# Swapping side chains on a minibinder for a heptose phosphatase

The target was D,D-heptose 1,7-bisphosphate phosphatase from Litorivicinus lipolyticus, possibly just one domain of it, and the starting design was a 78-residue minibinder.

Target: MLPRVVILDRDGVINRDRDDYVKSAAQWEPEKGAIEAIAKLRALGCWVGIATNQSGLARGLFSSADLDAMHQKLRGLVRAHGHEINAIAHCFHLPDAGCLCRKPETGLLHQLQTAYGKSFVSRETCMVGDSHKDLLAAAAFGIPAVLVRTGKGRLTEKHQAIKNPVFDSLKHWVDSLA

Starting design: MSLVDRIARQAAELAEATGDEEKARELLESLREALEAEDAADDDEDGEAARERRRERLMSLKYDRMYEAGLLPISVAQ

The binder's third helix lay against the target helix carrying His110, Gln111 and Thr114, while its first helix met the target loop running from Phe92 to Leu100. Its tail made backbone hydrogen bonds with the target's Asn86 and Ile88, at the edge of a strand.

All structures and binding outcomes here were computed, not measured. Each mutant was built on, and compared with, the best design so far, called the parent.

1. Here was the deal with I74Y: it was predicted to bind far worse. In the binder's tail, Ile74 had nestled against the target's Ala89, Gln111 and Leu112. The mutant had no reliable pose to inspect, but a long aromatic ring with a polar tip may simply have been too much for a spot that fitted a compact hydrocarbon.

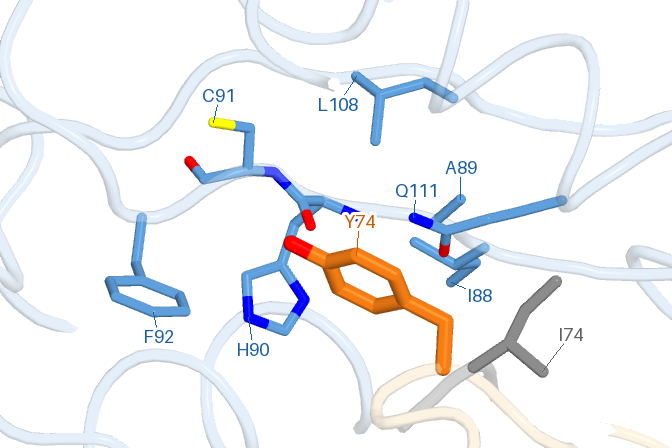
I74Y overlaid on the parent's pose near the target's Ala89 and Gln111, with the old side chain gray, the new one orange and target residues blue. Each close-up shows one of several predicted models, with close polar atoms joined by dashes; the text counts only contacts that most of the models share.

2. What E56L/Y63I did was lower predicted affinity sharply. Both swaps were in the third helix, where Glu56 had rested on the target's His110 and Tyr63 had covered its Gly107, His110 and Gln111. The mutant could not be placed with confidence. Isoleucine may have been a poor stand-in for a broad ring, but the loss of the glutamate could also have been responsible.

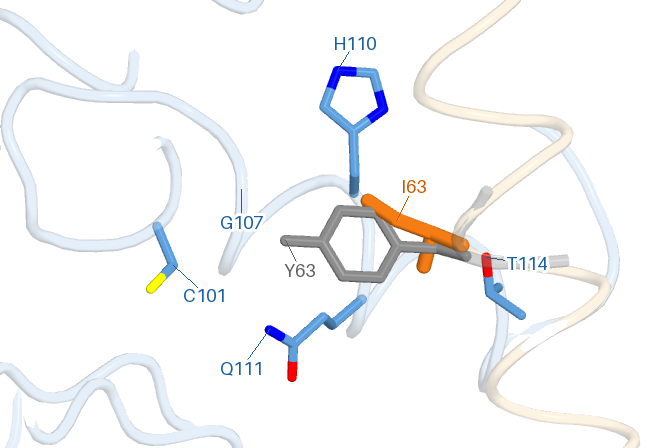
Y63I overlaid on the parent's pose, beside the target's Gly107, His110 and Gln111.

3. S75D, applied to the tail, yielded a tighter binder in the prediction. The binder's Ser75 had hydrogen-bonded to the target's Arg75, which happens to share its number. Aspartate turned that into a salt bridge, kept the backbone bonds to Arg75 and Ile88, and added packing against Ile88. Pairing a negative charge with the arginine was the likely benefit, and this mutant became the parent.

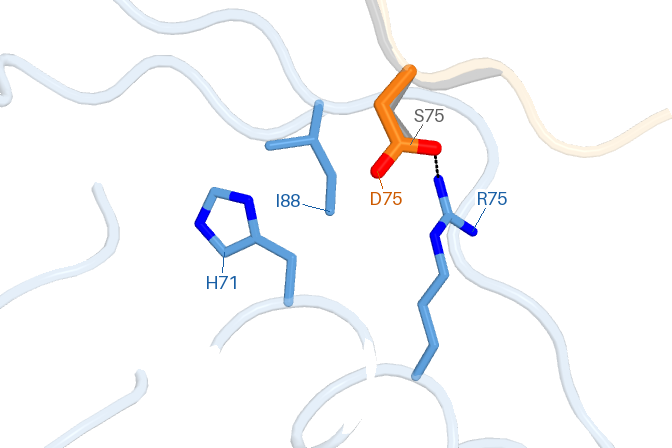
S75D with the target's His71, Arg75 and Ile88.

4. Set against the new parent, I7L/S60G showed far superior computed binding. Leu7, in the first helix, leaned on the target's Leu100 just as isoleucine had. In the third helix, Ser60 had only grazed the target's His110, and glycine grazed His110 and Thr114, while the binder's Glu56 shifted its packing from His110 to the target's Thr106. These small changes did not explain so large a gain, and neither swap was tested alone. Both were carried forward.

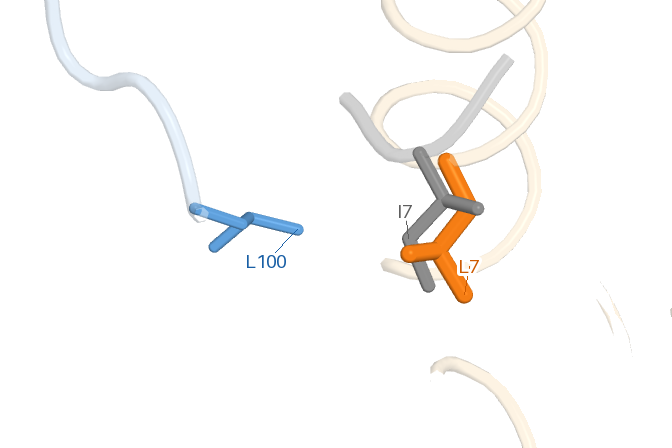
I7L next to the target's Leu100.

5. In a phrase, the prediction for L72V/I74V/A77G was much worse. All three swaps shrank tail side chains. Val72 still touched the target's Gln111, but Val74 met only Ala115, leaving isoleucine's old site. Gly77 gave up alanine's packing on the target's Glu84 and Asn86, along with the backbone bond to Asn86. The tail seemed to have slipped from its seat, and hydrogen bonds to the target's His93 and Thr114 went too, though no single swap could be blamed.

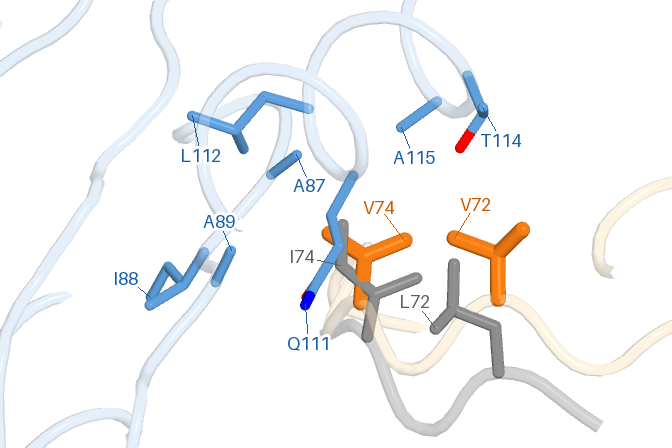
I74V and L72V near the target's Ala89, Gln111, Leu112 and Ala115.

6. The modeled complex suggested that Q10E/E52F/D64S tightened binding. Glu52, in the third helix, had made no lasting contact, whereas Phe52 settled onto the target's Ala140, and the binder's Glu56 regained its packing on His110. The other swaps gave contacts up. Gln10, in the first helix, had touched the target's Cys99 and Leu100 and bonded to the Leu100 backbone, but glutamate merely brushed Leu100. In the third helix, Ser64 lost aspartate's hydrogen bond to the target's Thr114. The new hydrophobic contact plausibly outweighed these losses, although it was never isolated. All three swaps joined the parent.

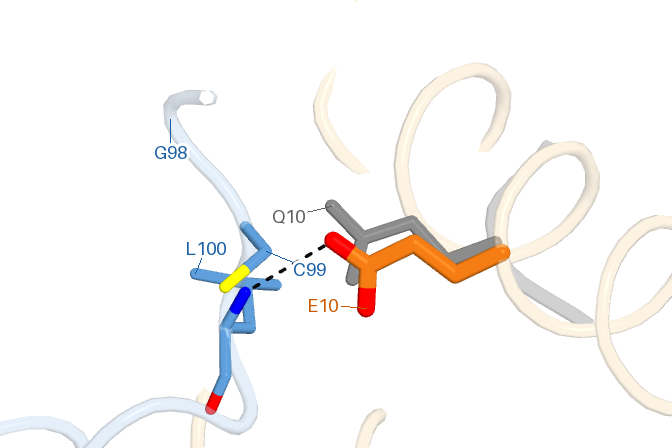
Q10E beside the target's Gly98, Cys99 and Leu100.

7. The story with A17E/E48P was that it was predicted to bind about the same. Neither position 17, in the first helix, nor position 48, in the third, held any sustained contact with the target before or after. That probably explained why even a new charge and a proline made little difference. The parent stayed.

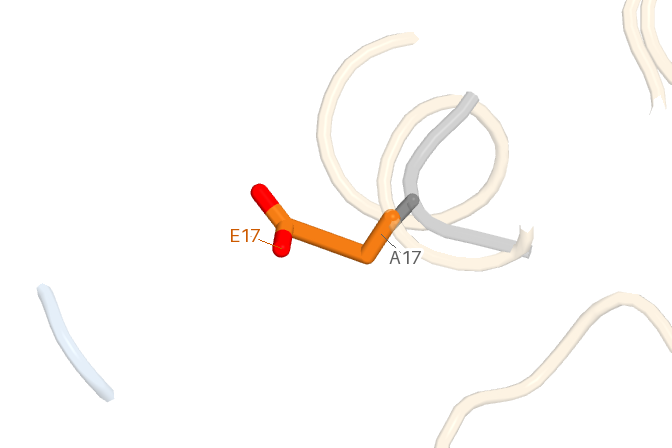
A17E, with no target residue close enough to be drawn.

8. The effect of S30Y/E56H/I74L was to lower predicted affinity. Position 30, in the second helix, was clear of the target either way. In the parent, Glu56 both packed against and hydrogen-bonded to the target's Thr106 and His110, while His56 lay against His110 and Phe141 without those bonds. Leu74 kept the target's Ala89 and Gln111 but missed Leu112, and the binder's Phe52 moved from Ala140 to Phe141. Either interface swap could have been costly.

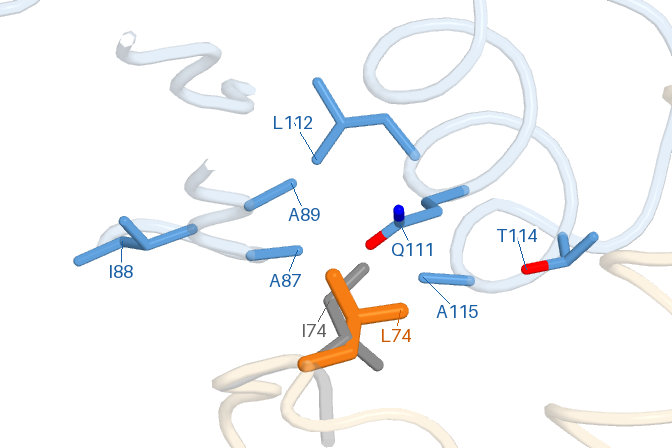
I74L among the target's Ala89, Gln111 and Leu112.

9. E56H/L61I/I74L yielded a far looser binder in the model. His56 again lacked glutamate's hydrogen bonds, and Leu74 again fell short of the target's Leu112. The binder's Arg6 gained a salt bridge to the target's Glu105, but packing on Phe92, Leu100 and Ala140 was lost. Position 61, in the third helix, had no regular target contact with either side chain, so the contacts left the size of the drop unexplained.

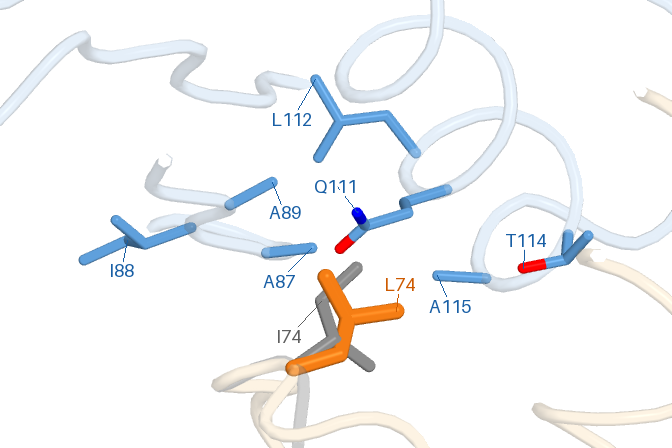
I74L with the target's Ala89, Gln111 and Leu112 nearby.

10. Compared with the parent, L14R/A37E/E56H had inferior predicted binding. Position 14, in the first helix, only skimmed the target's Phe92 as leucine or arginine, and position 37, in the second, stayed off the interface. His56 once more traded the hydrogen bonds to the target's Thr106 and His110 for contact with Phe141, making it the leading suspect.

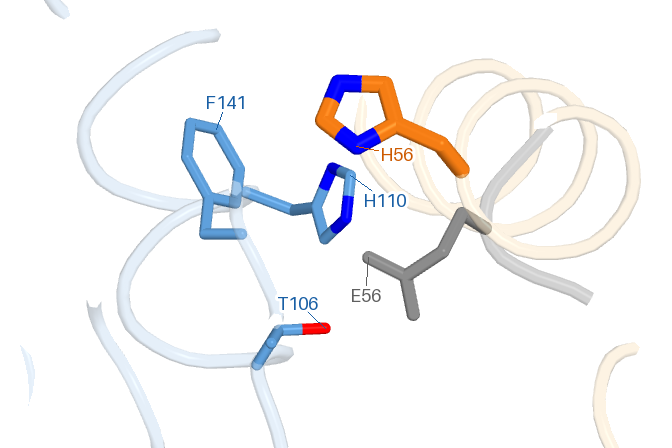
E56H with the target's Thr106, His110 and Phe141.

11. In a word, E56H/Y67I was computed to be worse. His56 sat as before. Farther along the third helix, Tyr67 had covered the target's Thr114 and Ala115, whereas isoleucine touched Gln111 and Thr114. The first helix also lost its hydrogen bonds to the target's Gly98 and His93. The two swaps' effects could not be separated here.

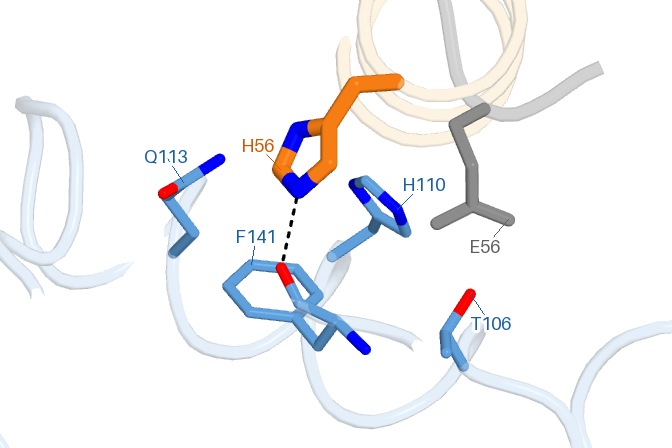
E56H near the target's Thr106, His110, Gln113 and Phe141.

12. The model suggested that E56H alone loosened binding. Histidine packed on the target's His110 and Phe141 and even bonded to the Phe141 backbone, but the hydrogen bonds to Thr106 and His110 were gone. The binder's Tyr63 also lost its hydrogen bond to the target's Gln111, and its Arg55 came off Leu100. This swap was therefore harmful by itself, probably because a negatively charged carboxylate suited the threonine and histidine there better than a ring did.

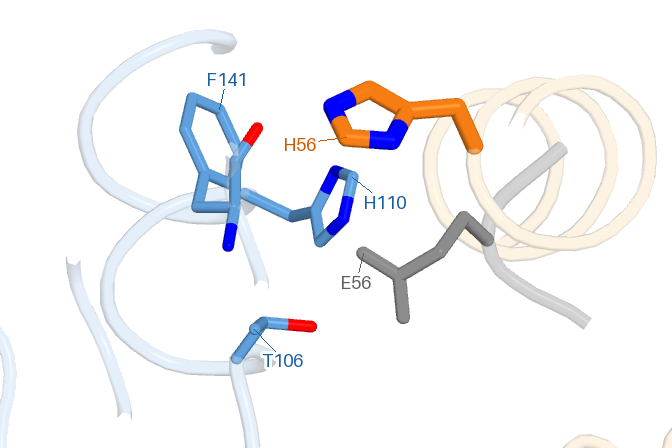
E56H beside the target's Thr106, His110 and Phe141.

13. As for E56H/I74L, it was predicted to bind worse. His56 again went without glutamate's bonds, and Leu74 touched the target's Ala89 and Gln111 but not Leu112. Since E56H was already a setback alone, leucine's own cost remained unclear, but it offered no rescue. This mutant fell less far than the one that also carried L61I, hinting that isoleucine at 61 had hurt indirectly, perhaps by fitting the helix less well.

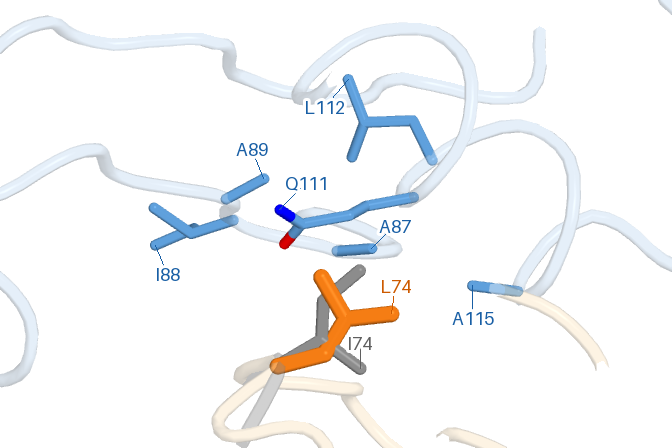
I74L near the target's Ala89, Gln111, Leu112 and Ala115.

14. F52Y/E56Q reduced the expected affinity. Tyr52 kept phenylalanine's contact with the target's Ala140 and added a hydrogen bond to its backbone. Gln56 preserved the bonds to the target's Thr106 and His110 but no longer packed on Thr106, and the binder's Tyr63 lost its bond to Gln111. Glutamate's charge may have mattered beyond its hydrogen bonds, or the tyrosine hydroxyl may have been costly to pull out of water.

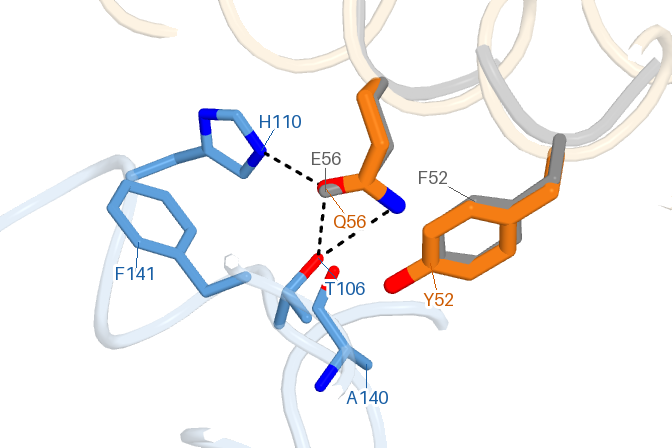
E56Q and F52Y with the target's Thr106, His110, Ala140 and Phe141.

15. Y67I, applied on its own, gave a looser binder in the prediction. Tyrosine had spanned the target's Thr114 and Ala115, while isoleucine reached only Thr114. The shorter, branched side chain probably covered this stretch of target helix less well than a flat ring.

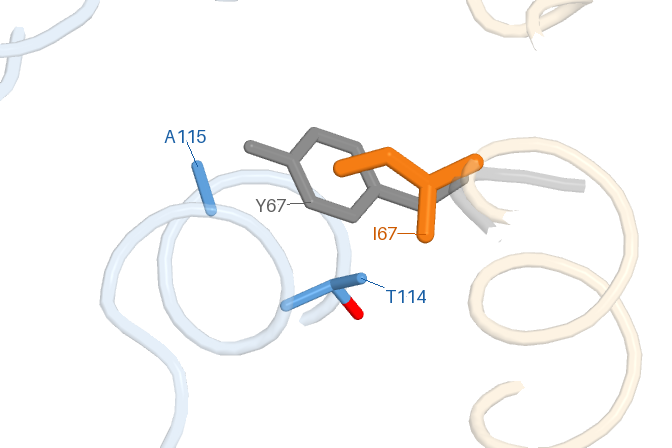
Y67I against the target's Thr114 and Ala115.

The best design overall was the sixth mutant, which differed from the start by I7L/Q10E/E52F/S60G/D64S/S75D. It was predicted to bind far better than the starting design, with a confidently modeled interface.

Final design: MSLVDRLAREAAELAEATGDEEKARELLESLREALEAEDAADDDEDGEAARFRRRERLMGLKYSRMYEAGLLPIDVAQ

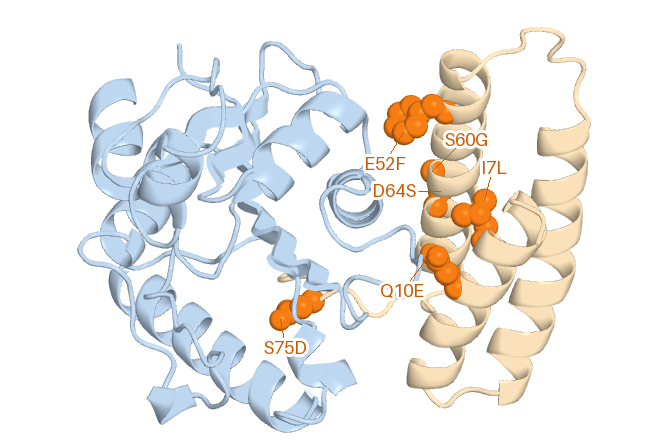
The whole final complex, with the target pale blue, the binder pale orange and side chains that differ from the start as orange spheres.

For this target, the predictions favored a binder whose third helix offered glutamate at 56 to the target's Thr106 and His110, and tyrosine at 67 across Thr114 and Ala115. In the tail, they favored isoleucine at 74 against the target's Ala89, Gln111 and Leu112, and aspartate at 75 facing its arginine, with backbone bonds to Asn86 and Ile88 intact.

The favored design also placed Tyr63 over the target's Gly107, His110 and Gln111, and Phe52 on Ala140, and it combined Leu7 with Gly60, though these positions were only changed alongside others. The binder's Arg6, Glu13, Arg55 and Met59 completed the main interface without being varied.

The clearest things to avoid, by these predictions, were tyrosine at 74, histidine at 56 and isoleucine at 67. Shrinking several tail residues at once also fared badly, as did every mutant that replaced Glu56, even when it gained new hydrogen bonds.